# Shaping a minibinder against an ABM domain protein

The target is an ABM domain-containing protein from Caulobacteraceae, and the sequence used may be a single domain of it. The site is a surface of helices and loops beside a strand, approached by a minibinder of 76 residues.

Target sequence: MTRLRTPQAIEITRFNLAGGLTITDFVRANADVDAWLLCQPGFVSRRISQDLDGAVIDMLIWSSAAQGKAAASRLMSELAHSPVHAAIDQQTVSWTVAPVIHSLPAKTAPSPRRDESHGGAERRG

Starting binder: VDFDELEKALEKNSDGLFLWFKTFAKGLDAEFFSDELLNKNAKEMHKSLKKRDPDSKYTVEDIKKVLERVVKRANQ

Structure prediction before any mutation:
């Protein structure tokens, strides 16, 4: 058991874009939200995707569910004016924050570092 | 004040802000809805309401009471 650690949390928001907008428009409208998120306690990562029907899936990882919920509360106050809200068909939004129950990262043990500048191959973690 | 009617007006005339407030109220416990948060959202919704319906007589405090009702309802 991880002592004194709370589990990470997933925040998932699913919605349709406002009429006429593309996923690229949505990502562009998120510049202020991305910058704001980088300053939030417990923010880990964000992934935005779109399914074949055009619905956006916006997934965030937080260090804890409490931090994700606190950030959602602060977002309501601090970014009410953000252009991101106009990009969302608000009638279609579903939102949830849930703790991670199981995690299986695919990353392997550290590879030997290549420091011989011999071709510029780069590893991604 | 008819709070059910005000709620319907906010659904139409808050530029979506009331609808997303309701979405978060369904997913967040009441402790996340501080008095400061409610005041700020009520003020923003009031701005949108007056812009879309300049004859509206609802006040920021009226809207805040609707927001409190939404949070209470979502936590029952």
């Amino acid at each position: 058991m991880t002592r004194l650690r709370t589990p990470q949390a997933i925040e998932i928001t699913r919605f349709n874009l406002a009429g006429g907008l593309t996923i690229t428009d949505f990502v562009r409208a998120n510049a202020d939200v991305d910058a704001w998120l980088l300053c939030q306690p417990g923010f880990v990562s964000r992934r935005i995707s779109q399914d074949l029907d055009g619905a956006v899936i916006d997934m965030l990882i937080w260090s804890s569910a409490a931090q994700g919920k606190a950030a959602a509360s602060r977002l309501m106050s601090e970014l009410a004016h953000s252009p991101v809200h106009a990009a969302i068909d608000q009638q279609t939004v579903s939102w949830t924050v849930a703790p991670v129950i199981h995690s299986l990262p695919a990353k392997t043990a550290p590879s030997p570092r290549r420091d011989e500048s011999h071709g510029g191959a780069e590893r991604r973690g | 004040v008819d709070f059910d009617e005000l709620e319907k007006a906010l659904e139409k005339n808050s530029d979506g802000l009331f609808l997303w407030f309701k979405t978060f109220a369904k997913g967040l416990d009441a402790e996340f809805f501080s008095d400061e948060l409610l005041n700020k959202n009520a003020k923003e919704m009031h701005k949108s309401l007056k812009k879309r319906d300049p004859d509206s007589k609802y006040t920021v405090e009226d809207i805040k009471k609707v927001l409190e009702r939404v949070v209470k309802r979502a936590n029952q």

At the start, the binder's second helix lays Leu19, Trp20, Phe21 and Phe24 against a patch that includes the target's Met76, His85 and Trp95. The following loop and third helix meet the target's Lys69 to Ser77 stretch.

Every structure and outcome here reflects a computer model's view of the interface, and none comes from a laboratory. Each design substitutes residues in the running best, initially the starting binder, and is compared with it.

## Design 1

Do Phe32 to Leu and Leu37 to Phe reduce the binder's predicted affinity for the target?

Prediction: Yes, affinity seems to decrease.

Loop residue Phe32 starts against the target's Lys69, Ala70 and Ser73, while Leu37, in the third helix, meets the target's Ser73 and Met76. Removing one ring and adding another may spoil the fit, but the variant cannot be placed reliably.

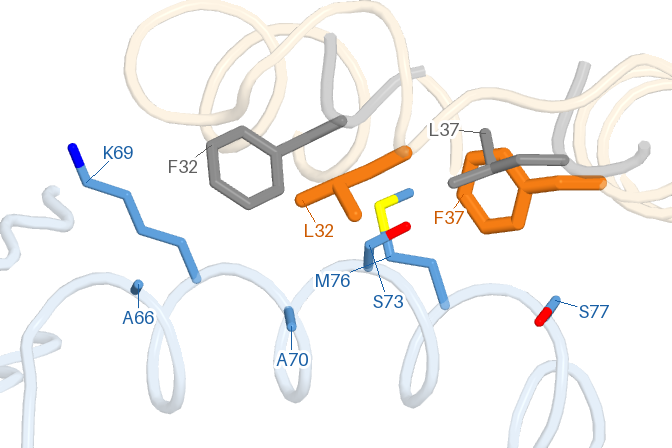
Phe32 to Leu and Leu37 to Phe near the target's Lys69, Ser73 and Met76, with old side chains gray, new ones orange and target residues blue. Throughout, dashed lines are the polar contacts of just the one model drawn; the discussion ignores those that don't recur across predictions.

## Design 2

Does the variant with Leu19 to Arg and Phe32 to Leu enhance predicted binding?

Prediction: No, it reduces binding.

Arginine puts a charge where Leu19 rests on the target's Gln91, and the model finds no convincing arrangement. Both designs so far remove the ring at 32, suggesting that it matters, though neither tests this alone.

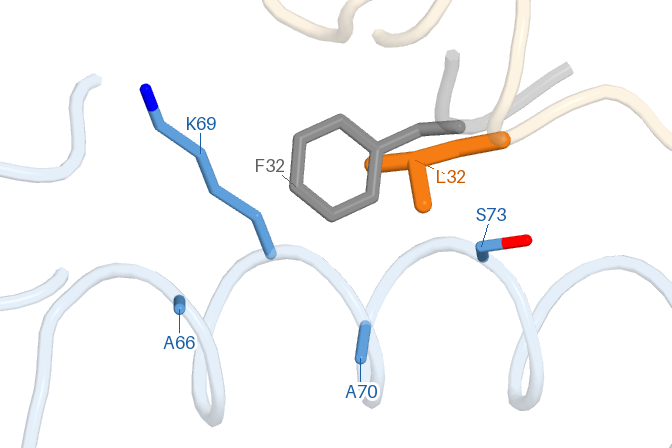
Phe32 to Leu beside the target's Lys69, Ala70 and Ser73.

## Design 3

Are Gly16 to Asn, Leu28 to Ala and Glu44 to Ile deleterious to predicted binding?

Prediction: Yes, deleterious.

Gly16 and Glu44 only graze the target, at its Gln90 and Ala80 respectively. Loop residue Leu28 lies against the target's Lys69 and Trp95, a nonpolar contact that alanine may be too short to keep. The new binding mode is uncertain, so this remains an inference.

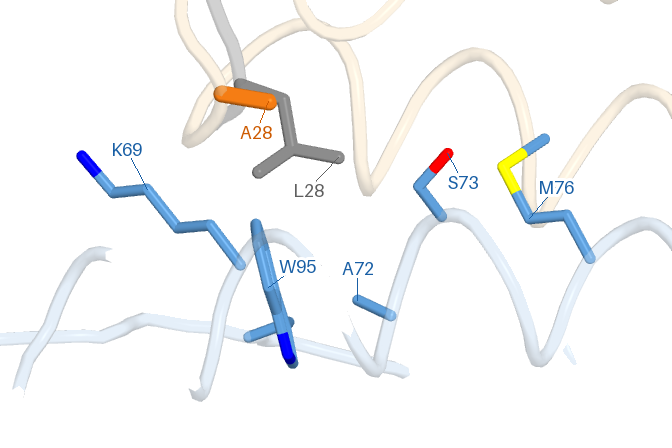
Leu28 to Ala near the target's Lys69 and Trp95.

## Design 4

Do Gly27 to Val and Glu44 to Asp reduce predicted affinity?

Prediction: Yes, affinity seems to decrease.

Gly27 ends the second helix, just brushing the target's Lys69 and Trp95. Valine restricts the backbone there, while aspartate shortens the reach of position 44. Such light starting contacts do not explain the loss, and no dependable structure emerges.

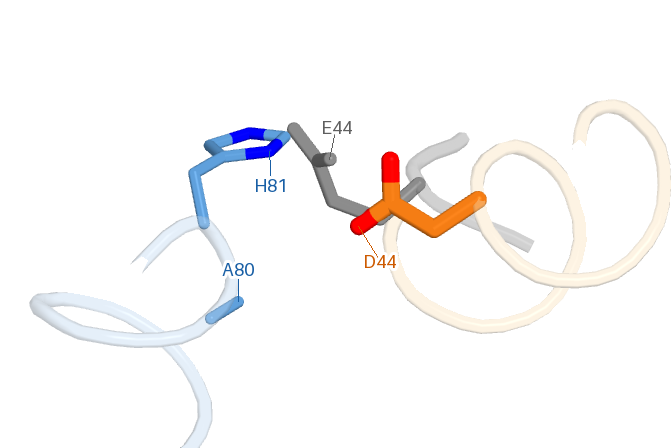
Glu44 to Asp beside the target's Ala80 and His81.

## Design 5

Does the variant with Leu28 to His, Phe33 to Met and Asn41 to Ile enhance predicted binding?

Prediction: No, it reduces binding.

Phe33 leans on the target's Met76, which Asn41 touches lightly. Both change together, while a polar ring replaces the leucine beside the target's Trp95. With the docking unresolved, no substitution can be singled out.

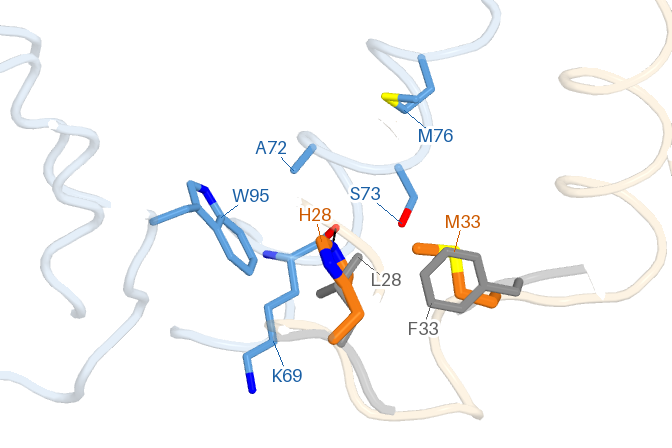
Leu28 to His and Phe33 to Met near the target's Lys69, Met76 and Trp95.

## Design 6

Are Leu28 to Phe and Glu44 to Met deleterious to predicted binding?

Prediction: Yes, strongly deleterious.

Phenylalanine keeps position 28 hydrophobic, yet the binder again lacks a trustworthy placement. The space by the target's Lys69 and Trp95 may suit leucine's shape in particular, although losing the charge at 44 could also contribute.

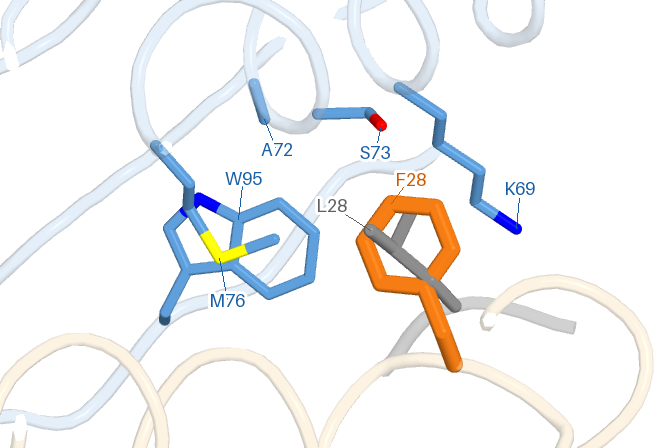
Leu28 to Phe near the target's Lys69 and Trp95.

## Design 7

Do Gly16 to Ser, Lys40 to Met and Glu44 to Phe reduce predicted affinity?

Prediction: Yes, affinity seems to decrease.

Lys40 originally rests on the target's Ser77. The third helix trades charged side chains for greasy ones, which may suit this partly polar surface poorly, and loop position 16 loses glycine's flexibility. The model leaves the new contacts unsettled, and the starting binder remains the running best.

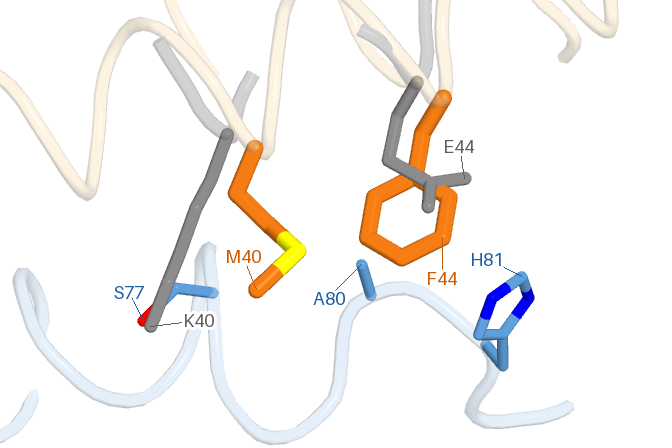
Glu44 to Phe and Lys40 to Met by the target's Ser77, Ala80 and His81.

## Design 8

Does the variant with Trp20 to Phe and Phe32 to Tyr enhance predicted binding?

Prediction: Yes, it enhances binding.

Phe20 keeps tryptophan's contacts with the target's Leu75 and His85 and adds its Met76 and Gln90, so the smaller ring may settle in more easily. Tyr32 preserves the earlier packing and a backbone hydrogen bond to the target's Ser73. Either could be responsible, and both enter the running best.

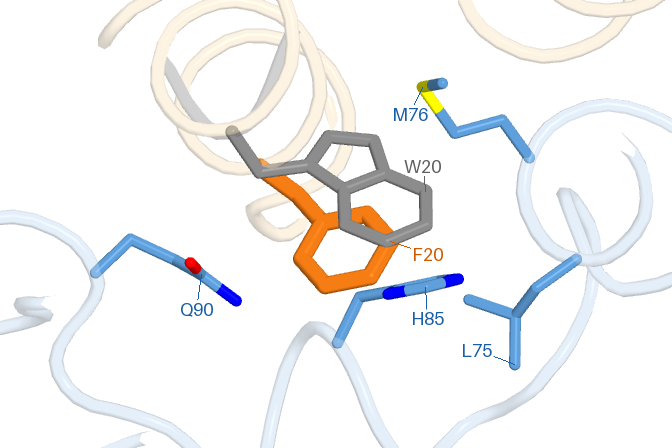
Trp20 to Phe among the target's Leu75, Met76, His85 and Gln90.

## Design 9

Are Leu17 to Arg, Gly27 to Lys and Leu28 to Lys deleterious to predicted binding?

Prediction: No, they are roughly neutral.

The binder docks differently, however. Position 17 leaves the target's Ala80 and His85 to skim its Asp34, Ala35 and Leu38. Lys28 forms a salt bridge with the target's Glu78, and Lys27 finds no lasting partner. This says little about tolerating charge at the original site, and the running best stays.

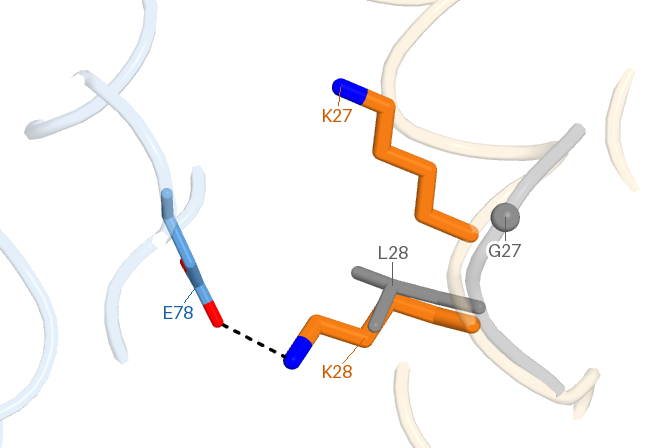
Leu28 to Lys and Gly27 to Lys with the target's Glu78, the old binder overlaid on the new pose.

## Design 10

Do Leu17 to Ala and Ser48 to Leu reduce predicted affinity?

Prediction: Yes, affinity seems to decrease sharply.

Leu17, in the second helix, covers the target's Ala80 and His85, whereas Ser48, in the third, has no regular partner. Losing leucine's nonpolar bulk at 17 is the likelier cause, though the variant's position is too doubtful to confirm it.

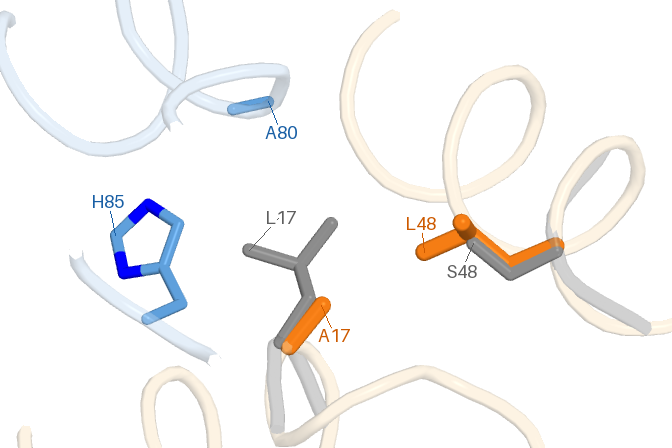
Leu17 to Ala and Ser48 to Leu with the target's Ala80 and His85, the variant overlaid on the earlier design's pose.

## Design 11

Does the variant with Asp15 to Gly, Asn41 to Gln and Ser48 to Leu enhance predicted binding?

Prediction: Yes, it enhances binding.

The contacts do not explain the gain. Gln41 keeps asparagine's hydrogen bond to the backbone of the target's Met76, Gly15 loses a backbone hydrogen bond to the target's Ala86, and Leu48 has no steady partner. All three enter the running best. Since Leu48 is tolerated here, suspicion in design 10 falls further on Ala17.

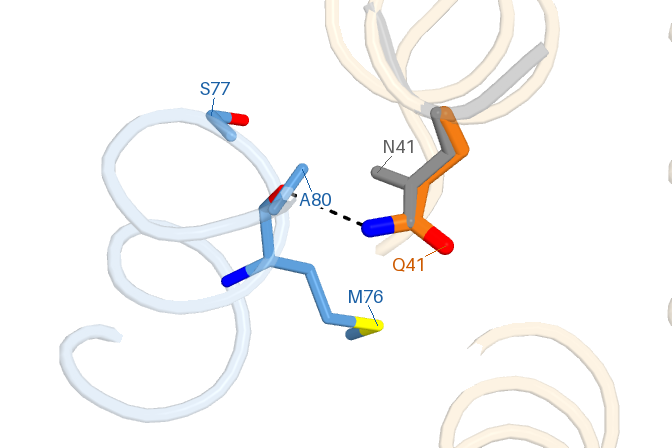
Asn41 to Gln beside the target's Met76, Ser77 and Ala80.

## Design 12

Are Phe20 to Trp, Lys40 to His and Glu44 to Arg deleterious to predicted binding?

Prediction: Yes, strongly deleterious.

The larger ring returns beside the target's Leu75, His85 and Gln90, and histidine replaces the lysine on the target's Ser77. The charge also reverses at 44, which now lies against the target's Ala80 and His81. Any of these could disturb the fit, and no reliable complex is available to tell them apart.

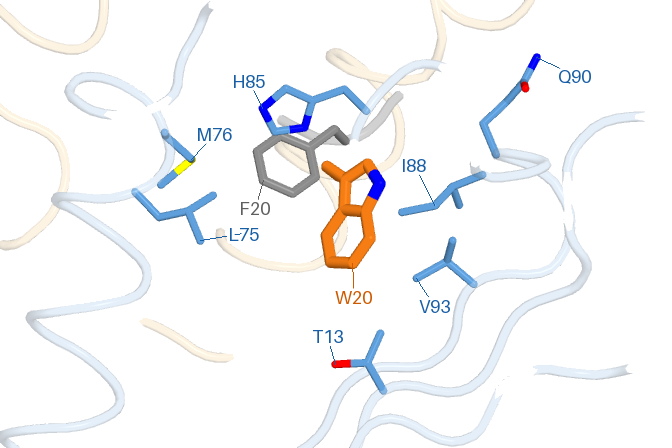
Phe20 to Trp near the target's Leu75, His85 and Gln90.

## Design 13

Do Phe20 to Ser, Tyr32 to Phe and Glu44 to Asp reduce predicted affinity?

Prediction: Yes, affinity seems to decrease sharply.

Ser20 hydrogen-bonds to the target's His85 and Gln90, and Asp44 to its His81. But position 20 lets go of the target's Leu75, and Phe32 loses both packing and hydrogen bonding with its Ser73. New polar bonds, which must compete with water, apparently cannot make up for these losses.

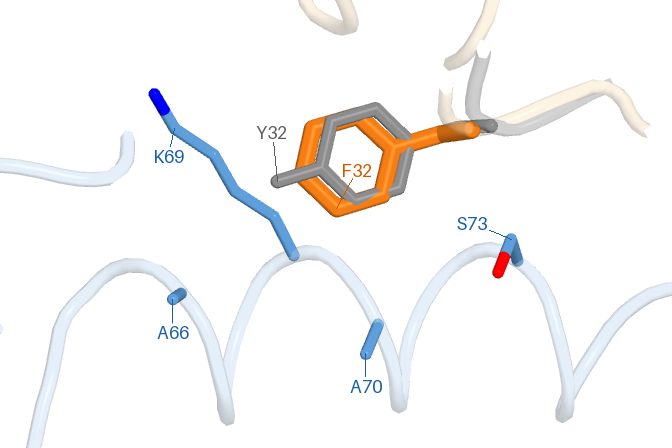
Tyr32 to Phe beside the target's Lys69, Ala70 and Ser73.

## Design 14

Does the variant with Leu19 to Ala and Tyr32 to Phe enhance predicted binding?

Prediction: No, it greatly reduces binding.

Ala19 scarcely reaches the target's Gln90 and Gln91, on which leucine rests. Phe32 keeps tyrosine's contacts, so the size of the loss is hard to explain. Removing the hydroxyl at 32 accompanies two large setbacks, which hints at its value without isolating it.

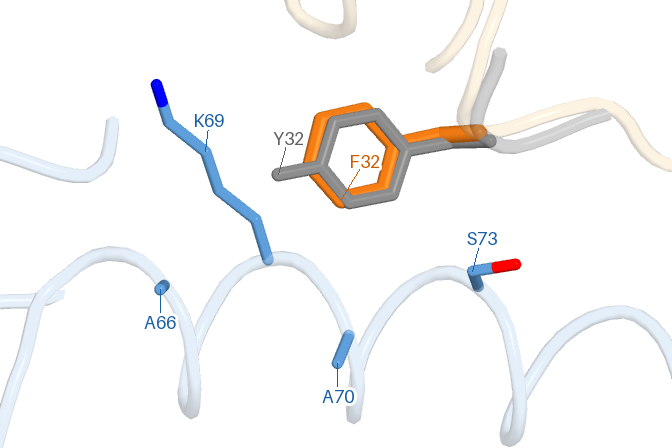
Tyr32 to Phe near the target's Ala66, Lys69, Ala70 and Ser73.

## Design 15

Is Leu19 to Ser deleterious to predicted binding?

Prediction: Yes, deleterious.

Serine still meets the target's Gln90 but falls short of its Gln91. As the only substitution, it accounts for the decline, probably through lost packing in this setting. The running best remains design 11.

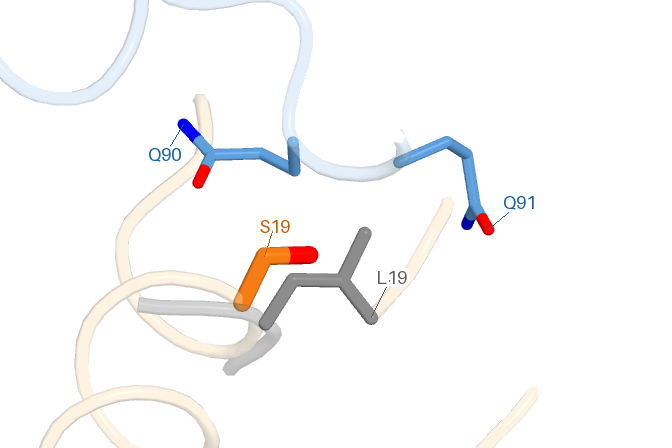
Leu19 to Ser beside the target's Gln90 and Gln91.

## Design 16

Do Leu19 to Ser and Leu37 to Ala reduce predicted affinity?

Prediction: No, affinity seems to increase.

Only Ala37 separates this from design 15, so it earns the credit, at least alongside Ser19. It leaves the target's Met76 and only brushes its Ser73. The binder's Leu17 and Phe21 now reach that methionine, and Phe20 moves from the target's Leu75 to its Ile88. Less bulk at 37 may let the second helix seat better, despite contacts lost by Tyr32 and Lys40. Both substitutions join the running best.

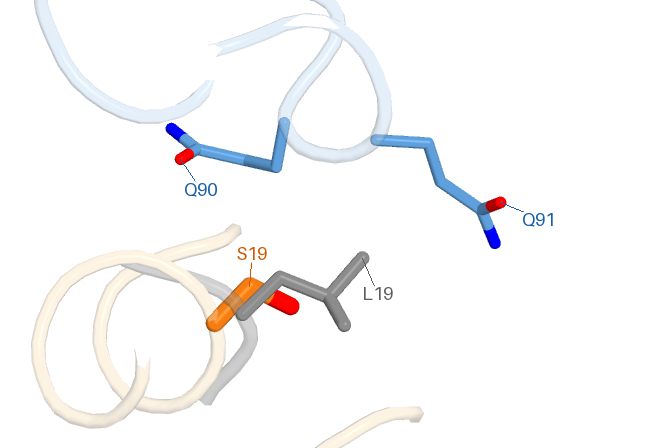
Leu19 to Ser next to the target's Gln90 and Gln91.

## Design 17

Does the variant with Thr23 to Ile, Phe33 to Trp and Leu48 to Ser enhance predicted binding?

Prediction: No, it greatly reduces binding.

Ile23 presses on the target's Val93 and Trp95, which threonine only grazes. However, position 33 shifts from the target's Met76 to its Ser73, and Ser48 gives up the contact leucine has by now made with the target's His81. The binder's Phe21 also leaves the methionine, and Gln41 loses a hydrogen bond to the serine. These losses seem to outweigh the local gain.

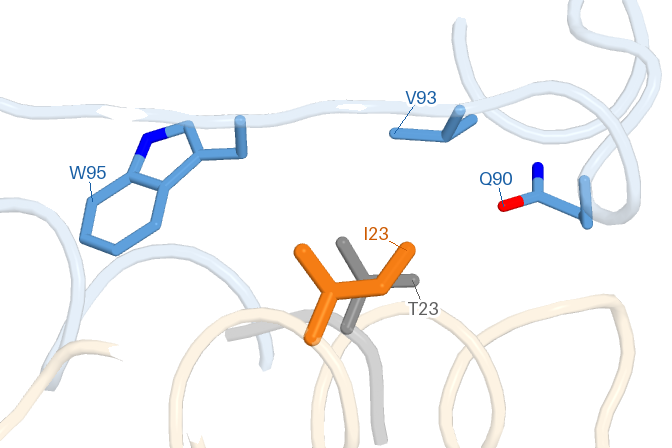
Thr23 to Ile near the target's Val93 and Trp95.

## Design 18

Is Phe24 to Leu deleterious to predicted binding?

Prediction: No; it is advantageous.

Leucine, in the second helix, keeps the ring's contacts with the target's Ala72, Met76 and Trp95. The binder's Phe20 meanwhile leaves the target's His85, Ile88 and Gln90, ending against its Met76, Val93 and Trp95. A smaller side chain at 24 may make room for that shift. This becomes the running best.

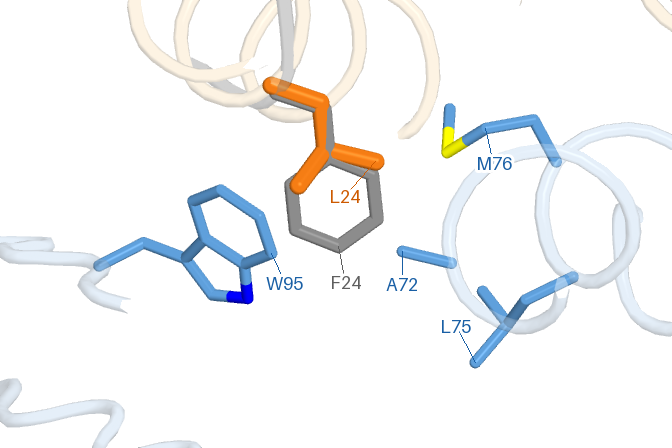
Phe24 to Leu among the target's Ala72, Leu75, Met76 and Trp95.

## What the predictions favor

Design 18 is the best overall, with a confidently modelled interface and far better predicted binding than the start. It carries Asp15 to Gly, Leu19 to Ser, Trp20 to Phe, Phe24 to Leu, Phe32 to Tyr, Leu37 to Ala, Asn41 to Gln and Ser48 to Leu.

Final binder: VDFDELEKALEKNSGGLFSFFKTLAKGLDAEYFSDEALNKQAKEMHKLLKKRDPDSKYTVEDIKKVLERVVKRANQ

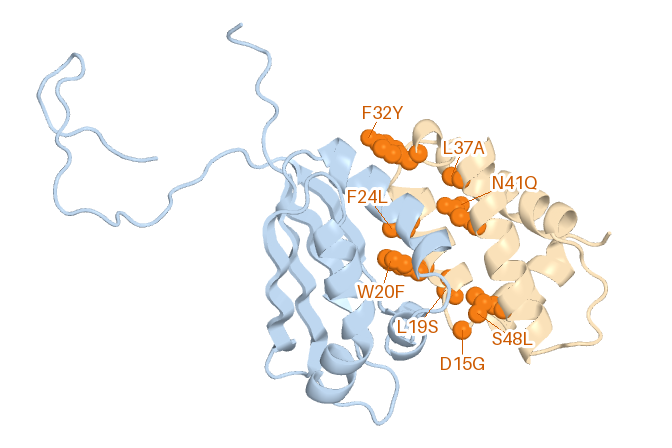
The final complex, with the target pale blue, the binder pale orange and side chains that differ from the start as orange spheres.

The predictions favor a hydrophobic face of moderate bulk around the target's Met76 and Trp95. The binder's Leu17, Phe20, Phe21 and Leu24 gather on the methionine, while Phe20, Leu24 and Leu28 meet the tryptophan. The clearest evidence supports smaller side chains at two positions: leucine at 24 and, alongside Ser19, alanine at 37.

Around that core, the modelled interface uses an aromatic at 32, preferably tyrosine, against the target's Lys69 and Ala70. Gln41 supplies an amide for hydrogen bonds to the target's Ser73, and Gly15 bonds backbone to backbone with its Ala86. The target's His81 takes a hydrogen bond from Glu44 and packing from Lys47 and Leu48.

Although most of the evidence comes from combined substitutions, the predictions argue against shrinking Leu17, replacing Leu28 or Glu44, removing the ring at 20 or 32, and putting tryptophan at 20 or 33. They also discourage trimming Leu19 on its own, and adding bulk or hydrogen bonds at the expense of the surrounding fit.